# Recognition of a BMA_A0400-family type VI secretion-associated protein by a nanobody

Target, a bacterial type VI secretion-associated protein of the BMA_A0400 family: MHEAPGWYGKLGALGDFASRRLPHAQVQALDHWLASVMSISQSELGGAWLDHYLRAPLWRYAWAPGVVDNQWWFGVLMPSCDSVGRYFPLLLAQPRAQAPQDRLALNHLELWWRHLAEAALATLAERATLDEFEQALAEAPPWPTPASANPPLARSSRNRITGRPCEEQPLGPRTDLADWLGHRAAQALLQQLGGHSLWWPFELGRSTPPIRLLQGLPDGAEFGALLGHAD

Starting nanobody: QVQLQESGGGLVQAGGSLRLSCAASGYTGSFDLMGWYRQAPGKEREFVAAILANRIANYADSVKGRFTISRDNAKNTVYLQMNSLKPEDTAVYYCAAFNIALSGIDYWGQGTQVTVSS

Here is the predicted structure of the unmutated complex.
Amino acid sequence: MHEAPGWYGKLGALGDFASRRLPHAQVQALDHWLASVMSISQSELGGAWLDHYLRAPLWRYAWAPGVVDNQWWFGVLMPSCDSVGRYFPLLLAQPRAQAPQDRLALNHLELWWRHLAEAALATLAERATLDEFEQALAEAPPWPTPASANPPLARSSRNRITGRPCEEQPLGPRTDLADWLGHRAAQALLQQLGGHSLWWPFELGRSTPPIRLLQGLPDGAEFGALLGHAD
Amino acid sequence: QVQLQESGGGLVQAGGSLRLSCAASGYTGSFDLMGWYRQAPGKEREFVAAILANRIANYADSVKGRFTISRDNAKNTVYLQMNSLKPEDTAVYYCAAFNIALSGIDYWGQGTQVTVSS
Repeated sequence: MHEAPGWYGKLGALGDFASRRLPHAQVQALDHWLASVMSISQSELGGAWLDHYLRAPLWRYAWAPGVVDNQWWFGVLMPSCDSVGRYFPLLLAQPRAQAPQDRLALNHLELWWRHLAEAALATLAERATLDEFEQALAEAPPWPTPASANPPLARSSRNRITGRPCEEQPLGPRTDLADWLGHRAAQALLQQLGGHSLWWPFELGRSTPPIRLLQGLPDGAEFGALLGHAD
Repeated sequence: QVQLQESGGGLVQAGGSLRLSCAASGYTGSFDLMGWYRQAPGKEREFVAAILANRIANYADSVKGRFTISRDNAKNTVYLQMNSLKPEDTAVYYCAAFNIALSGIDYWGQGTQVTVSS
């Protein structure tokens, strides 16, 4: 059994902000961030802002530890509004202690991201309800688990002639050098991602904004770029 | 196969009214967003109004209070009631329908001329 994703922001079915299954302190931080970048992007885009906002892509995100708190955060950001037409994003979120480290787990995570995006979009449909949204979140694909144990960890040894330290890591029976290098590269990358947020859009059949790797959460200009504004 | 067809354009005197309609054919679902854009000679196309499937309407500042957008989801049809028309409203008005779903495609009509004389 996996825990349903949390969320914060505005739904078309509700008249004001709401949140579920997210810690209060983190919701306050996210609210301050989103309010700021909404205000700044509105100022920068002026009369064009609404068209960009309404047509912006949905975004997958992954925030490494150090962005919001000491956990990873995964989810979706959607431009949204409440039942009286006041604009504010809907943020779907799942904190996790660790990020997936292999391609199979990442492929399963893509199913999870797509399910969340579809659930978010459905909140803008005619006669959408909060109960339907909560049910859709409860039906999200399970969080991916590692397929099997990774190859044995490297162990220290010493060169028999020089005494110099070395590192040995045996390959498993179904692991080749490319798999081993891929695993090592992923470990190194995840270690370097501390304090960074990764954003990539859902493809919408037209221009695709670039994948973004940012220090912390987007500032106002970076948020404008997520809406499709060119710098 | 999806086609958007605008109607209701024409010539009107300042202060007058027009109602634009746009029907989508060849689409079996409901669009996430339908809207109206306009382009005056020598200018870029600009946003006028849009309406979500849940009927929340959105307007450019230049038309708020004068224009009203509505939609009939069963007919995949969007309407623009334009009141208190000004010469500055003269443009070709384009209907648009958008799916912001993961595989959505933008659809545009061919446009209808609205001319507001002094």

Residues are numbered sequentially along each chain, not by an antibody scheme. Every structure and outcome here was computed, and none was measured.

The site combined hydrophobic surface (target Leu54, Cys81, Tyr87, Leu121 and Leu124) with charged residues. The binder's framework met target Asp51 through Tyr37 and Phe47. Its CDR2 loop lay against target Cys81, Tyr87 and Leu124 and formed a salt bridge with Glu126, while CDR3 reached target Arg55, Glu118, Leu121 and the loop from Phe202 to Arg206. Each mutant was made from, and compared with, the best design so far, called the parent.

## Histidine in place of Phe98

Binder Phe98, in CDR3, rested against target Arg55. The histidine variant was predicted to keep about the same affinity, and the parent was retained.

His98 still met Arg55, suggesting that either flat ring could serve in this setting. Elsewhere, binder Ala101 and Ile105 reached target Phe202 and Gly205, respectively, while binder Leu102 left Phe202 and Asp106 lost its salt bridge to target Arg206.

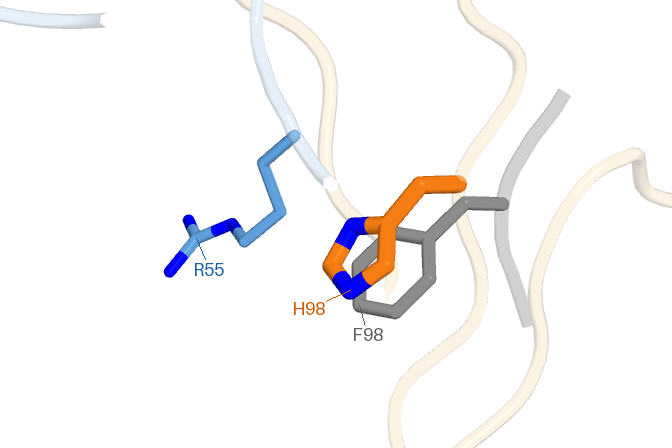
Histidine (orange) in place of Phe98 (gray), with target Arg55 in blue. Here and below, any dashes link polar atoms that lie close in one sampled model; a bond that most other predictions lack is treated as absent in the text.

## Leucine in place of Ala53

Binder Ala53, in CDR2, grazed target Leu124, Ala125 and Glu126. On the change to leucine, modelled binding deteriorated sharply versus the parent, and alanine stayed.

The mutant could not be placed reliably on the target, so its contacts were unknown. There may have been too little room for more than a methyl group.

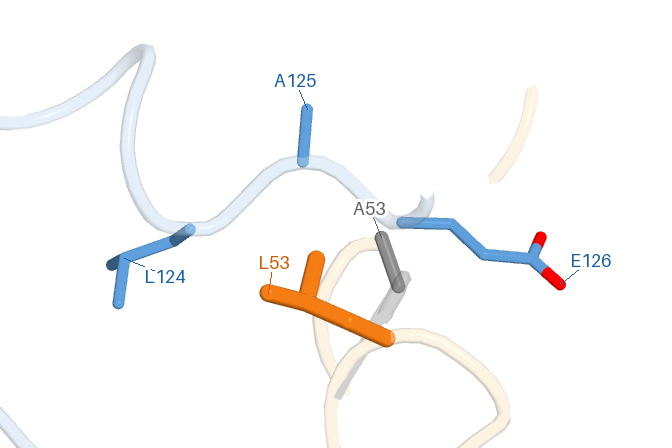
Leucine in place of Ala53, with target Leu124, Ala125 and Glu126.

## Tyrosine in place of Leu102

Binder Leu102, in CDR3, lay against target Glu118 and Phe202. With tyrosine in place, the binder was expected to bind better, and this mutant became the parent.

Tyr102 only brushed target Glu118 and Leu204, and the salt bridge from binder Asp106 to target Arg206 disappeared. These contacts did not explain the gain.

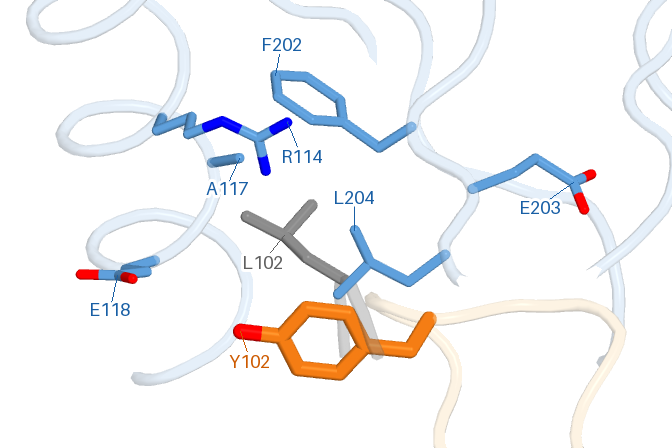
Tyrosine in place of Leu102, with target residues including Glu118, Phe202 and Leu204.

## Lysine in place of Asn58

Binder Asn58, in CDR2, touched target Leu54 and Tyr87 and hydrogen-bonded to the latter. Against the parent, the lysine mutant was computed to be far worse and was dropped.

Lys58 touched target Gly85 and Tyr87 and bonded to the Gly85 backbone, giving up both the Tyr87 hydrogen bond and the Leu54 contact. A short, neutral amide probably suited this partly hydrophobic spot better than a long, charged chain.

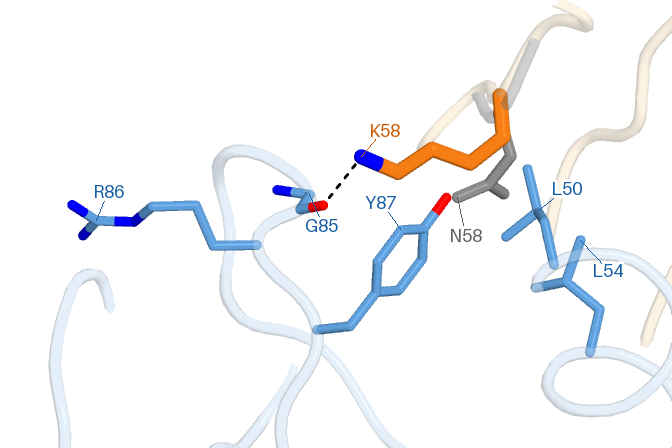
Lysine in place of Asn58, with target residues including Leu54, Gly85 and Tyr87.

## Alanine in place of Ser103

Binder Ser103, in CDR3, made glancing contact with target Glu203 and Leu204. The alanine variant roughly kept its predicted affinity and was not adopted.

Ala103 merely skimmed target Gly205. The serine hydroxyl apparently contributed little.

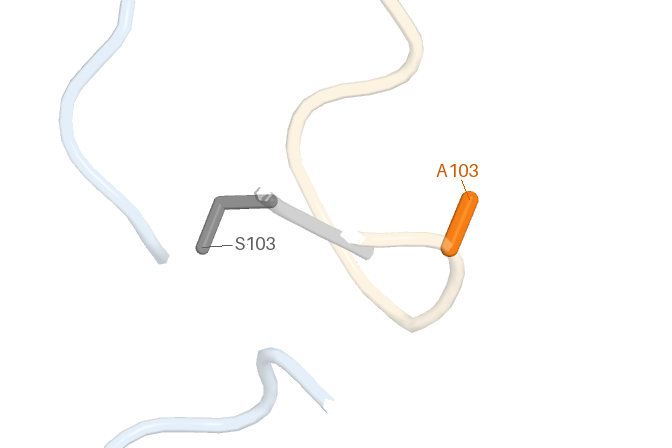
Alanine in place of Ser103, with the old binder laid onto the new pose and no target residue near enough to draw.

## Phenylalanine in place of Leu52

Binder Leu52, in CDR2, only just reached target Cys81 and Leu124. On the change to phenylalanine, modelled binding improved over the parent, and Phe52 was carried forward with Tyr102.

The ring settled against target Leu54, Cys81 and Leu124. It probably filled hydrophobic space that leucine had left open, shielding more nonpolar surface from water.

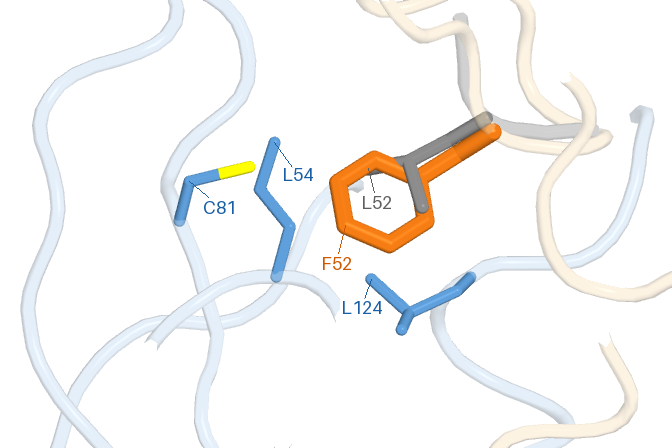
Phenylalanine in place of Leu52, with target Leu54, Cys81 and Leu124.

## Proline in place of Ala57

Binder Ala57, in CDR2, had no consistent contact with the target. With proline there, the binder was predicted to bind better, and the change joined the parent.

The proline made no lasting contact either, and binder Ser103 lost a contact with the target's own Pro57. Contacts offered no explanation, although proline restricts backbone rotation and may have steadied CDR2 in its bound shape.

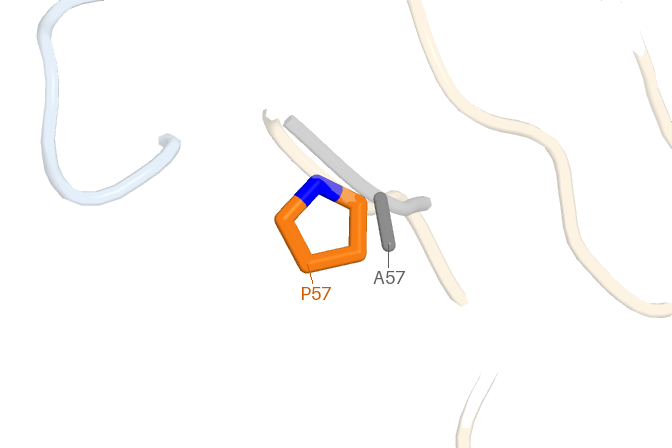
Proline in place of Ala57, with no target residue near enough to draw.

## Histidine in place of Phe98, on a later parent

In the parent carrying Phe52, Pro57 and Tyr102, binder Phe98 still leaned on target Arg55. Against this parent, the histidine mutant was computed to be worse, so phenylalanine stayed.

His98 kept the Arg55 contact, while binder Ile100 gained one with target Leu121, and Ser103 with target Pro57. These additions did not account for the loss. Since the same change had earlier been neutral, its effect seemed to depend on the surrounding loops.

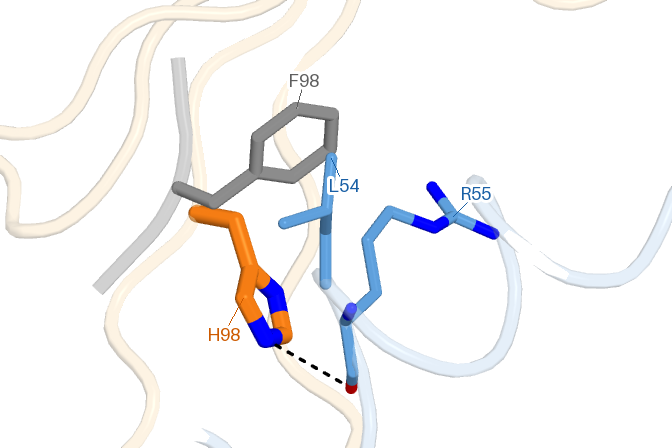
Histidine in place of Phe98, with target Leu54 and Arg55.

## Tyrosine in place of Ile105

Binder Ile105, in CDR3, had no regular partner on the target. The tyrosine variant was predicted to retain similar affinity, and the parent stood.

Tyr105 grazed target Arg206, and binder Ile100 picked up a contact with target Leu58. The ring was probably too peripheral to bury much surface.

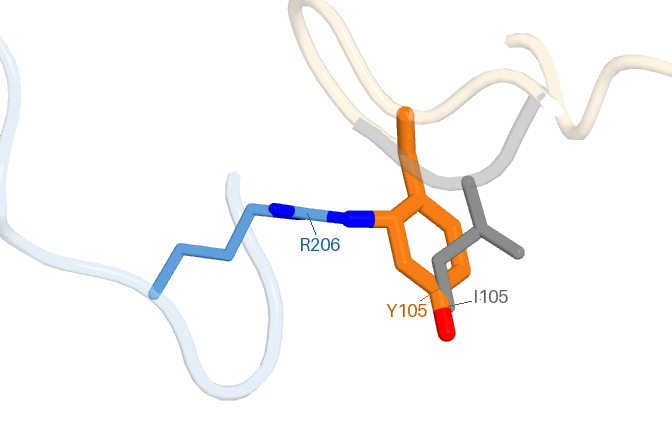
Tyrosine in place of Ile105, with target Arg206.

## Alanine in place of Ser103, on a later parent

Binder Ser103 now shared a backbone-to-backbone hydrogen bond with target Gly205. On the change to alanine, modelled binding held steady versus the parent, and serine remained.

Ala103 kept that bond, added another to the backbone of target Phe202, and nestled against target Pro57, Glu203 and Pro209. Binder Ile105 also met target Leu204. The extra contacts brought no clear predicted benefit, perhaps because these loops could adopt several comparable arrangements.

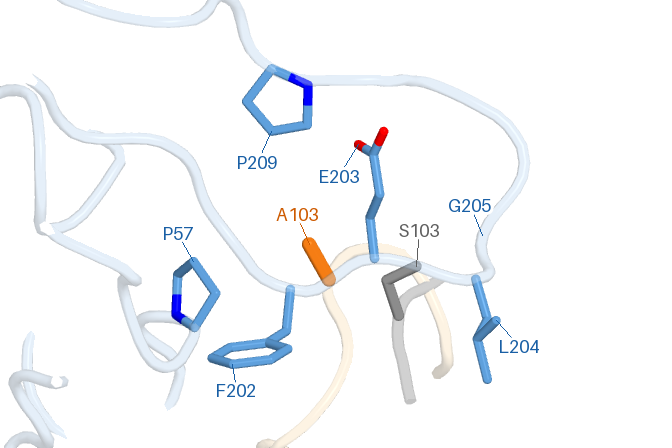
Alanine in place of Ser103, with target Pro57, Phe202 to Gly205, and Pro209.

## Leucine in place of Asp32

Binder Asp32, in CDR1, sat against target Leu121. With leucine in place, the binder was expected to bind about as well, and the change was set aside.

Leu32 touched target Leu121 and Ala125, and binder Ile100 also reached Leu121. Although leucine matched this nonpolar surface, the position may have been exposed enough to accommodate a charge equally well.

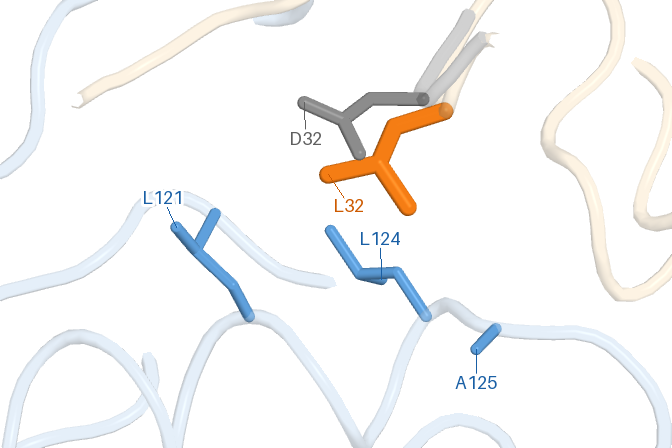
Leucine in place of Asp32, with target Leu121, Leu124 and Ala125.

## Asparagine in place of Ser103

The parent's Ser103 held target Gly205 through their backbone hydrogen bond. Compared with the parent, the asparagine mutant was computed to be roughly equivalent and was not kept.

Asn103 lost the bond and only brushed target Glu203 and Leu204. Together with the alanine mutants, this suggested that little depended on the exact contacts here.

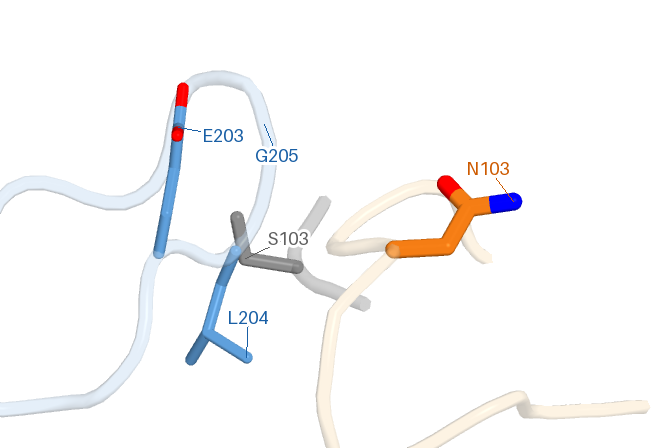
Asparagine in place of Ser103, with target Glu203, Leu204 and Gly205.

## Tryptophan in place of Asn54

Binder Asn54, in CDR2, lay against target Leu124, and their backbones were hydrogen-bonded. The tryptophan variant suffered a large loss of predicted affinity and was discarded.

Trp54 spread across target Gly12, Cys81, Leu124 and Glu126, but the backbone bond vanished and binder Phe52 lost touch with Leu124. The bulky indole probably pushed CDR2 out of its close fit.

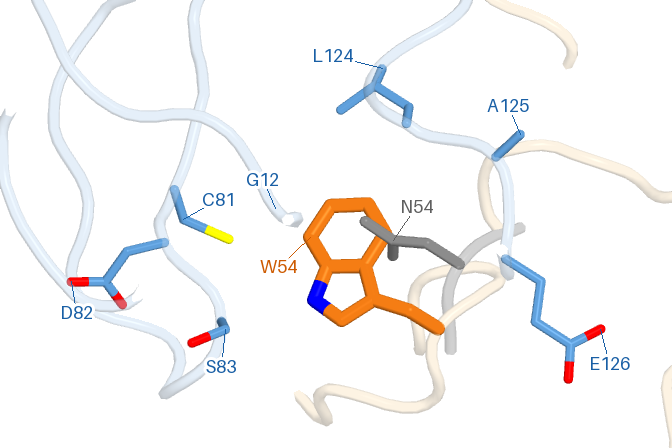
Tryptophan in place of Asn54, with target residues including Gly12, Cys81, Leu124 and Glu126.

## Valine in place of Ala53

In this parent, binder Ala53 rested on target Ala125. On the change to valine, modelled binding deteriorated greatly, and the parent was retained.

Val53 still touched Ala125, but binder framework residue Asn73 no longer packed against target Glu126. As with leucine, crowding was a likely cause, and even two extra methyl groups appeared too much.

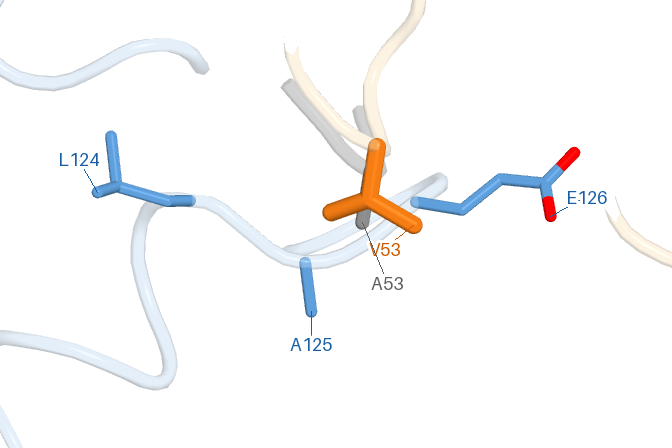
Valine in place of Ala53, with target Leu124, Ala125 and Glu126.

## The resulting design

The best design carried phenylalanine in place of Leu52, proline in place of Ala57 and tyrosine in place of Leu102. It was predicted to bind far better than the starting nanobody, and its interface was modelled with confidence.

Final nanobody: QVQLQESGGGLVQAGGSLRLSCAASGYTGSFDLMGWYRQAPGKEREFVAAIFANRIPNYADSVKGRFTISRDNAKNTVYLQMNSLKPEDTAVYYCAAFNIAYSGIDYWGQGTQVTVSS

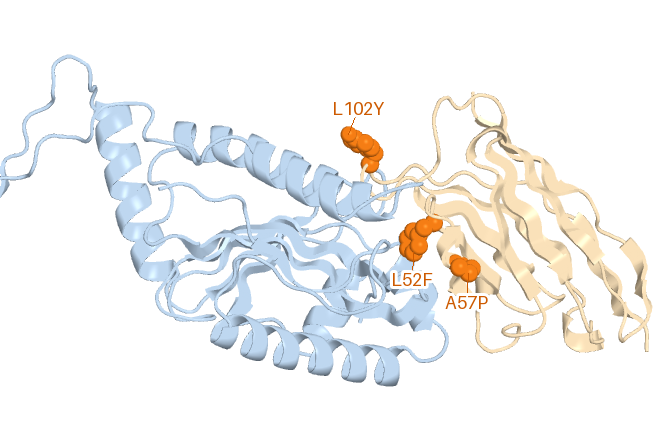
The whole final complex, with the target pale blue, the binder pale orange and the changed side chains as orange spheres.

## What the target wanted from a binder

The predictions favored a closely fitted CDR2: an aromatic ring at binder position 52 against target Leu54, Cys81 and Leu124, a small alanine at 53, and compact asparagines at 54 and 58, hydrogen-bonded to the target's Leu124 backbone and Tyr87. They also favored proline at 57 and tyrosine at 102, for reasons the contacts left open, and phenylalanine over histidine at 98 in the final setting.

Several untested binder residues completed the interface. Leu33 and Phe47 covered target Leu54, and Tyr37 hydrogen-bonded to target Asp51 and Arg55. Binder Arg55 and Asn73 engaged target Glu126, while binder Asp106 paired with target Arg55.

The predictions argued most strongly against larger side chains at binder position 53, tryptophan at 54 and lysine at 58. The changes tried at 32, 103 and 105 made little difference, even when they added contacts. Within CDR2, extra bulk was favored where it appeared to fill hydrophobic space, and disfavored where it displaced existing hydrogen bonds.